The target is a pyridoxamine 5'-phosphate oxidase family protein from Actinomycetota.

Target sequence: MTARLLSAAECRRLLAEAVVGRVAFTDRALPAIAAVPCRLTPTGDLLLTVPGGSRLAGAMHDAVVAFQVDDLAQGWTVTVVGEVRDVEPAGTGRAEGPGPAADDDAVVVALSIDVLQGQATGPLRQAPR

Starting minibinder sequence: SISFLDLIIRYRRGEVEIDVNGRVHRLDLSGEDEASQIIAAFLLAQALNLHRAFSRGDFSPETIEAFRNLRRALDEAAAEAARRNR

Predicted starting complex, target first:
Amino acid sequence: MTARLLSAAECRRLLAEAVVGRVAFTDRALPAIAAVPCRLTPTGDLLLTVPGGSRLAGAMHDAVVAFQVDDLAQGWTVTVVGEVRDVEPAGTGRAEGPGPAADDDAVVVALSIDVLQGQATGPLRQAPR
Amino acid sequence: SISFLDLIIRYRRGEVEIDVNGRVHRLDLSGEDEASQIIAAFLLAQALNLHRAFSRGDFSPETIEAFRNLRRALDEAAAEAARRNR
């Protein structure tokens, strides 16, 4: 059967359940894909965790990127295009410094949801028993 | 000489048009597989990055090369789509 387009509400529900996704970006003029932890906050902010000092962190700074989560067993994908914004560490107001509450190497960035598209190849299923 | 760059992006519900100097490329973010979806989304992201750069007046050699790369990638994506539909 042809894949069904998901509503924005369905896409946000699936994003809220996701814990990892793939970011597509340009690294020194070449396309690259990296898996990153993700979390959609209750206020609707999509947060990605990237290694600090990495090529990924550098390439994402002040850039528009593509991001995708999926569940192949349940047969859905959700794709986001948006702008990356640095998130300040809690309480410091300073960017790029190590935060006391996080891994010394990890940074959290926010991805605006400028484009949100999803599809499923069948009815959305419940989690396996 | 100066060859100017008219990059127009129109988006609605899973369909994107990227118009590069009058040559229109359609990207389908709702394609049948996840690889096609992320490639289309990536090309859109690159077009948006270039539009932002041009809006700031950035016509550096690096930006122009990125534009050429985007145009090539869009043409290749169109050729790939045509082969699949034959």

All structures and outcomes described here come from computational predictions of the binding interface, and none has been measured.

## Design 1: I38L

The binder's I38, in helix 1, rests against A24, A66 and Q68 on the target's strands. With I38L, the binder may well bind the target more avidly, according to the prediction. Leucine keeps those contacts and also reaches target I33, although binder Q37 loses a hydrogen bond to target Q119. Moving the side chain's branch point outward probably suits this surface. The design becomes the running best.

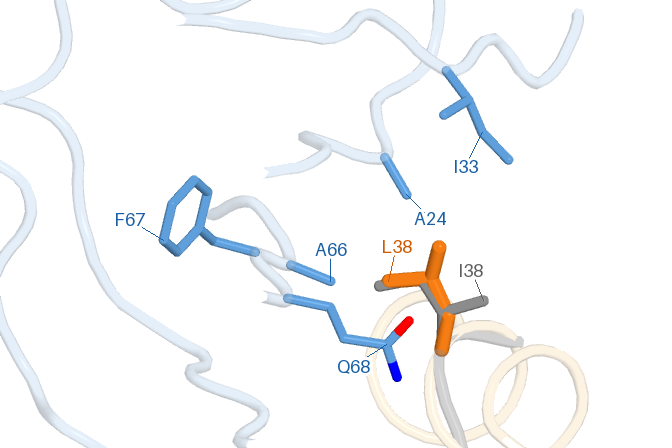
I38L beside target A24, I33, A66, F67 and Q68, with the old side chain gray, the new one orange and target residues blue. Dashes in these pictures mark polar contacts in a single prediction; a bond that most other predictions lack is treated as absent in the text.

## Design 2: R52N

Farther along helix 1, binder R52 forms salt bridges with target D62 and E83 and lies against V64. With R52N in place, predicted binding stays about level. Asparagine only grazes V64 and forms neither bridge, which suggests that these charge pairs add little net benefit. The running best keeps R52.

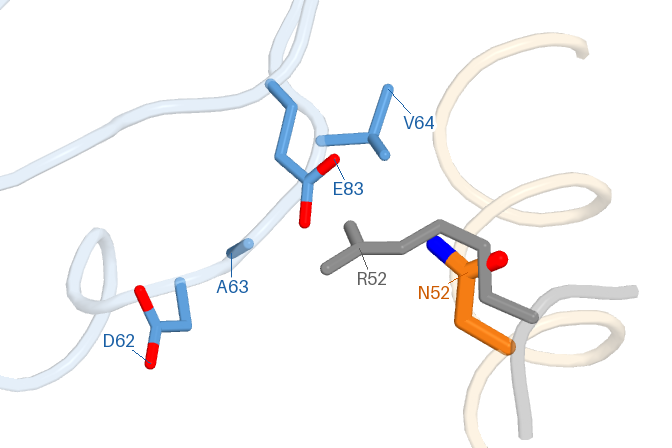
R52N near target D62, A63, V64 and E83.

## Design 3: N49Y and R52W

Binder N49 touches target V64 and hydrogen-bonds to its backbone, one helical turn from R52 and its salt bridges. In the model, N49Y and R52W together render the binder far less sticky toward the target. No reliable bound arrangement emerges. Two large rings may crowd the surface around V64, but their effects cannot be separated. Neither is kept.

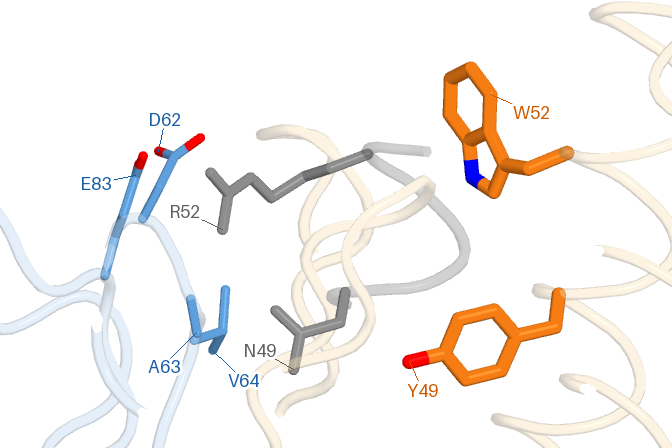
N49Y and R52W laid onto the earlier design's pose, with target D62, A63, V64 and E83.

## Design 4: Y11A and R52Q

Binder Y11, in strand 1, contacts target V115, while binder R52 pairs with target D62 and E83. The computed outcome of Y11A with R52Q is a large loss of binding, and the binder's placement becomes uncertain. Since asparagine is tolerated at position 52, removal of the tyrosine ring is a plausible cause, though this design does not isolate it. Both replacements are dropped.

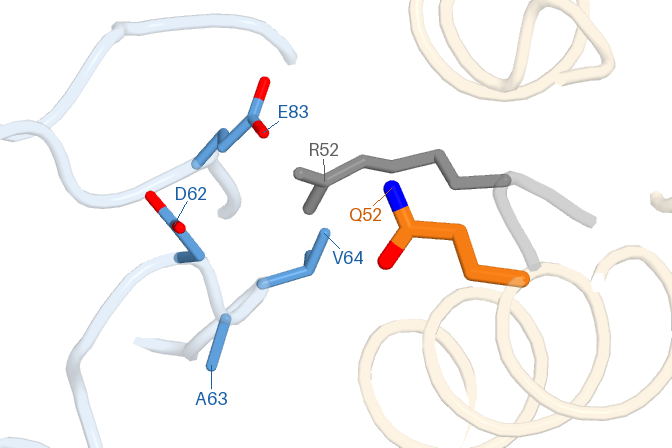
R52Q near target D62, A63, V64 and E83.

## Design 5: Q37L

In helix 1, binder Q37 hydrogen-bonds to target T77 and leans on Q119. With Q37L, the binder is expected to bind far less avidly. The complex is too uncertain to assign new contacts. Leucine cannot form side-chain hydrogen bonds and may leave the target's polar groups without a partner. Glutamine stays.

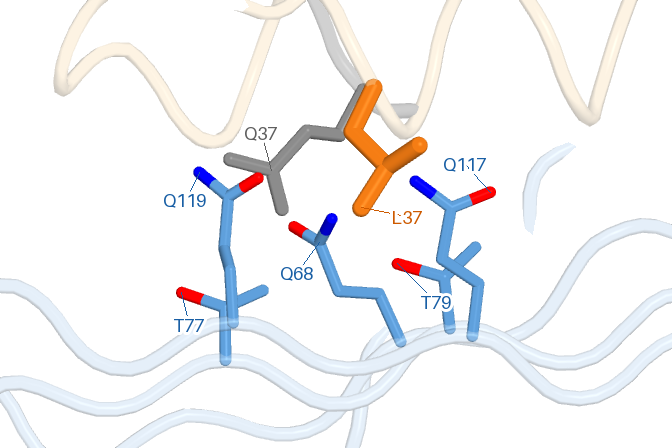
Q37L among target Q68, T77, T79, Q117 and Q119.

## Design 6: R52Y

Tyrosine replaces binder R52, which contacts target D62, V64 and E83. With R52Y in place, modelled binding falls sharply, and no dependable pose is found. Asparagine gives up the same charge at little cost, so the likelier problem is fitting a broad, rigid ring here. The running best is unchanged.

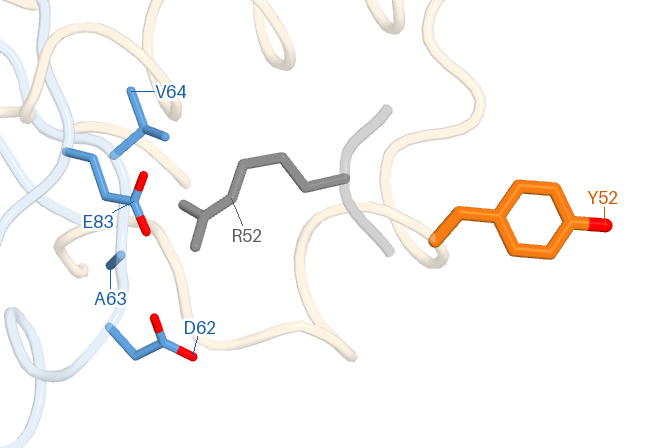
R52Y laid onto the earlier design's pose, with target D62, A63, V64 and E83.

## Design 7: S30F

Binder S30 sits in a loop and only brushes target L5, Q117 and Q119. In the prediction, S30F leaves the binder about as sticky as before. Phenylalanine settles against these residues and target G118, but hydrogen bonds are lost from the binder's G31 backbone to target Q119 and from binder Q37 to target T77. The added packing may simply offset the lost bonds. Serine is retained.

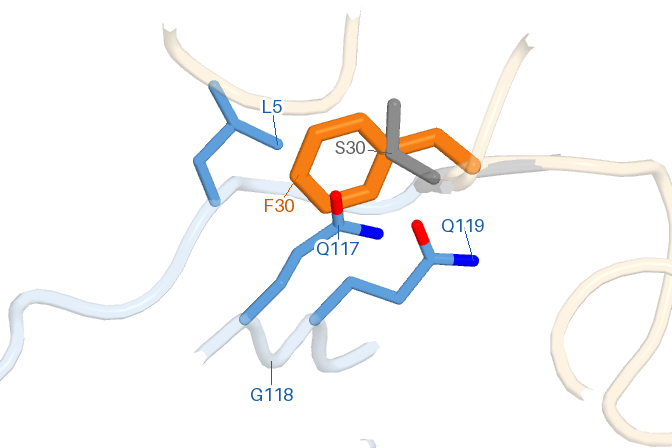
S30F beside target L5, Q117, G118 and Q119.

## Design 8: L44M

Binder L44, in helix 1, lies against target V81. The predicted outcome of L44M is no real change in binding. Methionine spans target V81 and V115, while binder L38 loses touch with target I33. Exchanging one aliphatic side chain for another appears to be an even trade, and the replacement is not carried forward.

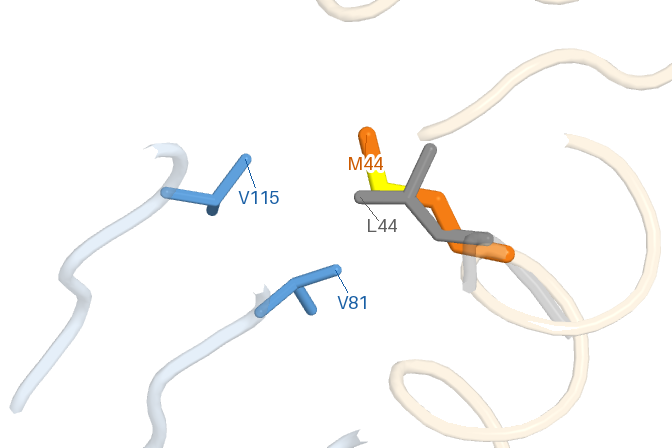
L44M beside target V81 and V115.

## Design 9: F42Y

The ring of binder F42, in helix 1, nestles against the target's A24, F25 and P31. With F42Y, the binder is predicted to bind far more avidly. Tyrosine preserves that packing and adds both contact and a hydrogen bond with target T26. Binder Q46, E62 and E65 also gain packing against target T26, R28 and A29, respectively, although some contacts lapse, including the bridge from binder R52 to target D62.

The hydroxyl probably supplies a polar anchor without sacrificing the ring's fit, and may help seat the binder against the adjoining target loop. This design becomes the running best.

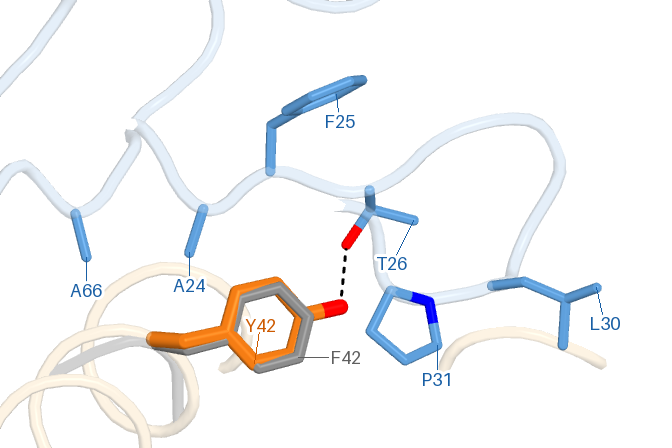
F42Y among target A24, F25, T26, L30, P31 and A66.

## Design 10: H25Y and G31P

Binder H25, in strand 3, has no consistent contact with the target, whereas the loop residue G31 makes a backbone hydrogen bond to target Q119. With H25Y and G31P in place, computed binding rises. Y25 remains off the interface, and the proline preserves the backbone bond. Binder S30 now packs against target Q119, and binder E34 against target L72. Binder Q37 leaves Q119 and touches target T77 without its former hydrogen bond.

Proline may stiffen the loop in a shape suited to binding, but a contribution from H25Y cannot be excluded. Both enter the running best.

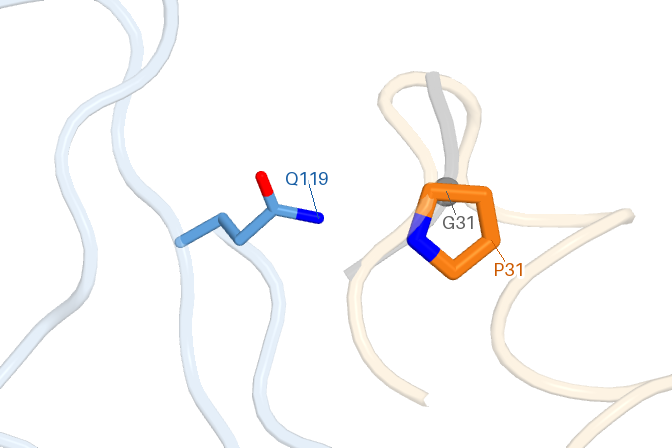
G31P beside target Q119.

## Design 11: Q37I

In the running best, binder Q37 rests against target T77. Q37I renders the modelled binder much less sticky toward the target. Isoleucine contacts target T79 and Q119 instead, and the neighboring binder residues shift their contacts. As with leucine, a purely nonpolar side chain seems poorly matched to this patch of threonines and glutamines. The replacement is discarded.

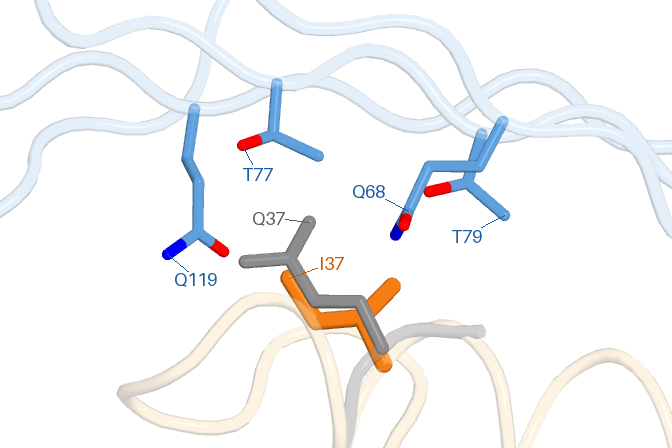
Q37I among target Q68, T77, T79 and Q119.

## Design 12: L38W

Binder L38 fits against target A24, A66 and Q68. The expected outcome of L38W is a large loss of binding. Tryptophan extends the contact to target R22, V23 and F67, but the backbone hydrogen bond between binder E34 and target Q68 disappears. The bulky ring probably disturbs the seating of helix 1, so touching more of the target need not mean fitting it better. Leucine stays.

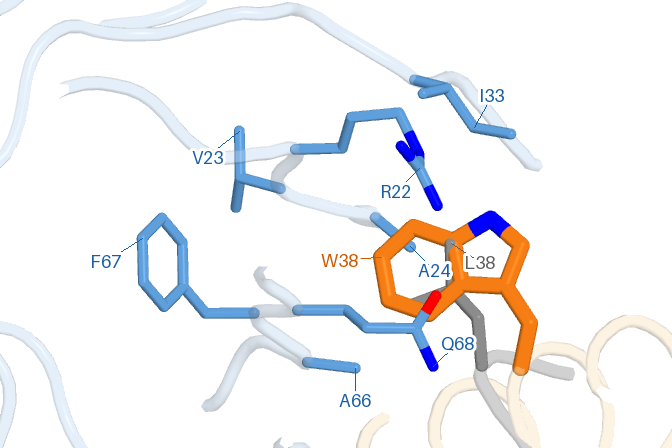
L38W among target R22, V23, A24, I33, A66, F67 and Q68.

## Design 13: Y42K

Binder Y42 covers the target's A24, F25 and P31 and hydrogen-bonds to T26. With Y42K in place, predicted binding falls steeply, and the binder cannot be placed with confidence. Lysine presumably forfeits the ring's packing while bringing a charge to a largely nonpolar site. The running best retains tyrosine.

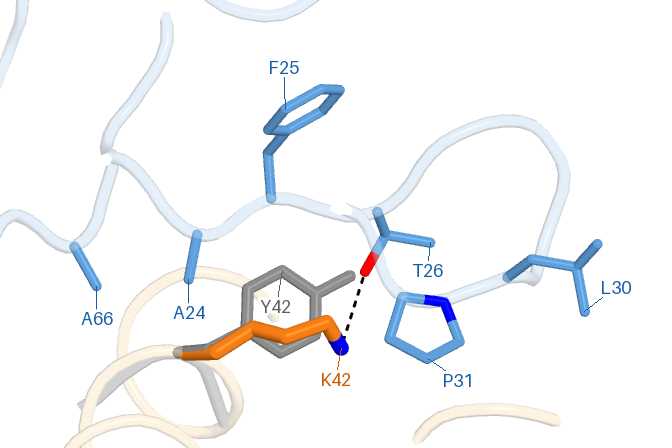
Y42K among target A24, F25, T26, L30, P31 and A66.

## Design 14: Q37R

Arginine takes the place of binder Q37, which touches target T77. In the model, Q37R makes the binder less sticky toward the target. Arginine hydrogen-bonds to target T77 and Q119, but binder P31 loses its backbone bond to Q119, and binder L29 loses its packing with target Q117. The longer side chain may satisfy the polar patch at the expense of the binder's loop. It is not kept.

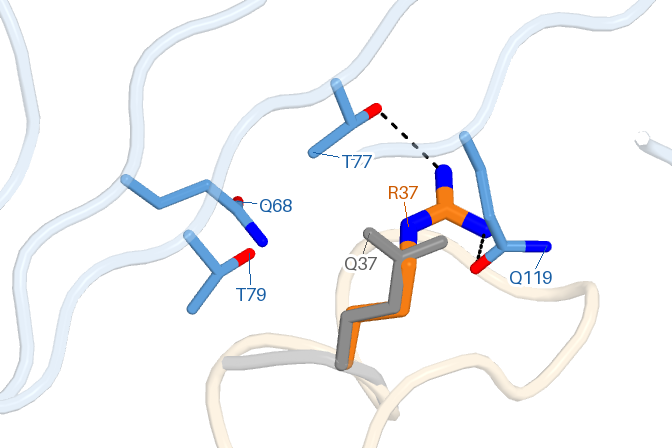
Q37R among target Q68, T77, T79 and Q119.

## Design 15: E65A

Binder E65, in helix 2, lies against A29 in a target loop. The computed outcome of E65A is a loss of binding. Alanine scarcely reaches A29, and among other shifts, binder E62 parts from target R28. Glutamate's length may help keep this side of the binder against the loop. E65 remains in the running best.

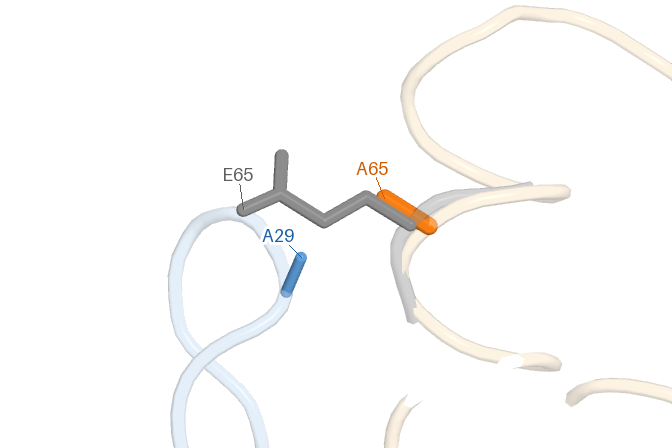
E65A beside target A29.

## Design 16: Y42D and L48M

Binder Y42 engages target A24, F25, T26 and P31, and binder L48, also in helix 1, touches target V64. With Y42D and L48M, the prediction is for far less avid binding, with no trustworthy bound structure. Losing the ring to a charged residue is a likely cause, given the result with Y42K, but the effect of L48M alone is unknown. Neither is adopted.

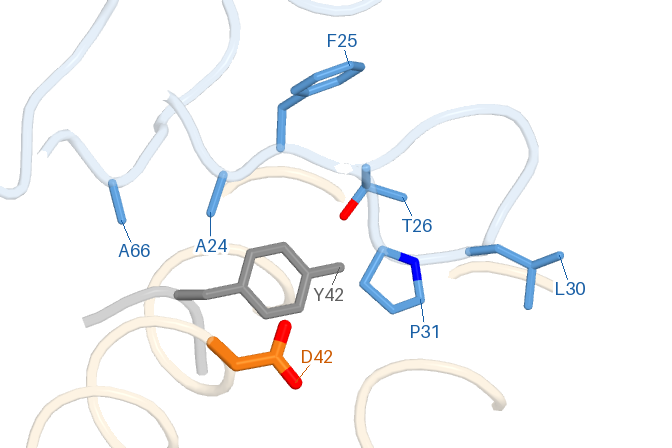
Y42D laid onto the earlier design's pose, with target A24, F25, T26, L30, P31 and A66.

## Design 17: E65N and A66G

The binder's E65 and A66 both meet target A29 from helix 2. With E65N and A66G in place, modelled binding falls greatly. Asparagine makes only a glancing contact with A29, and glycine has no lasting one. Binder Q46 also loses packing with target T26, and binder R52 its bridge to target E83. Shorter side chains and glycine's tendency to loosen helices could both contribute. The running best is unchanged.

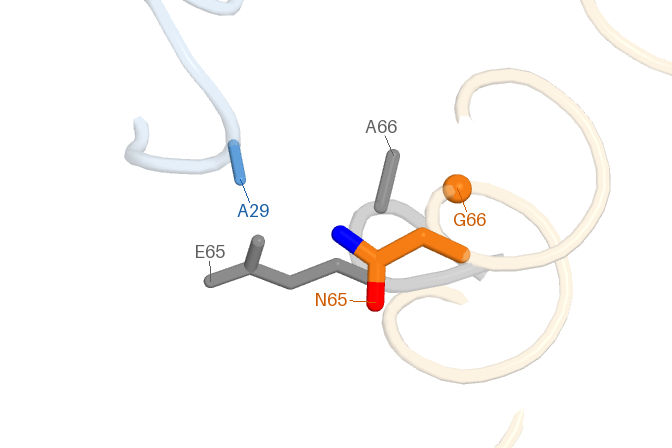
E65N and A66G beside target A29.

## Design 18: E34P, L44Y and H51K

These replacements all lie in helix 1. Binder E34 forms a salt bridge with target R22, makes a backbone hydrogen bond to Q68 and touches L72, but sits near the like charge of target D70. Binder L44 contacts target V81, and binder H51 has no regular target partner. Together, E34P, L44Y and H51K are predicted to render the binder stickier.

P34 gives up the salt bridge, keeps the backbone bond and rests on target T77. Y44 spans target V81 and V115, and binder Y11 regains contact with V115, while binder L29, S30 and Q37 lose some packing. Relief of charge repulsion, a stiffer helix start and broader coverage of the valines are all plausible explanations, but no single replacement can be credited. All three join the running best.

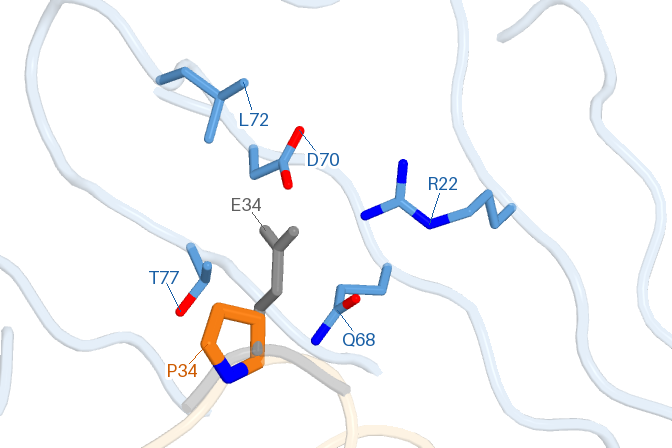
E34P among target R22, Q68, D70, L72 and T77.

## Design 19: I2P

Binder I2 lies in a loop at the amino terminus and makes no persistent target contact. The predicted outcome of I2P is no real change in binding. Proline also stays clear of the target, and packing against target T77 passes from binder P34 to Q37. The position is probably too remote to matter much, and isoleucine is kept.

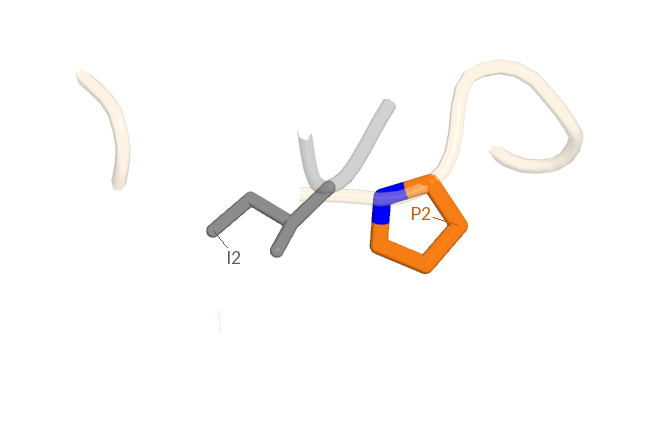
I2P, with the old binder laid onto the new pose and no target residue near enough to draw.

## What the target wants from a binder

The best design overall is design 18, which carries H25Y, G31P, E34P, L44Y and H51K along with I38L and F42Y. It has a confidently modelled interface and is predicted to bind far better than the starting design.

Final sequence: SISFLDLIIRYRRGEVEIDVNGRVYRLDLSPEDPASQLIAAYLYAQALNLKRAFSRGDFSPETIEAFRNLRRALDEAAAEAARRNR

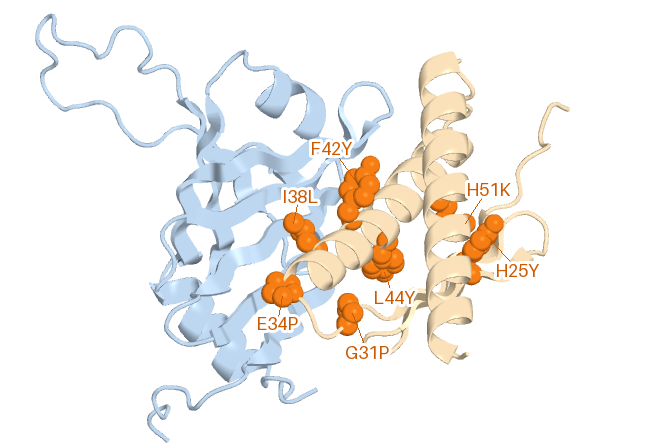
The whole final complex, with the target pale blue, the binder pale orange and side chains that differ from the start as orange spheres.

The predictions favor a helix laid across the target's strands with closely fitted side chains. Binder position 38 does best with leucine against target A24 and A66. Position 42 favors tyrosine, whose ring covers a nonpolar patch while it hydrogen-bonds to target T26. Position 37 favors a neutral, polar glutamine beside target T77. Position 44 accepts leucine or methionine near target V81, and holds tyrosine in the best combination. Binder A45, L48 and N49 gather around target V64, though their individual contributions are untested.

On either side of this helix, the predictions favor preserving backbone hydrogen bonds from binder residues 29 to 31 to target Q117 and Q119, and keeping binder E65 and A66 against target A29. Prolines at binder positions 31 and 34 suit this arrangement, although each is tested only alongside other replacements.

The binder replacements they disfavor are leucine, isoleucine or arginine at 37, tryptophan at 38, a charged residue at 42, an aromatic ring at 52 and shortened side chains where helix 2 meets the target. Extra contacts bring no assured gain in predicted binding, particularly when they displace the backbone hydrogen bonds to target Q68 or Q119.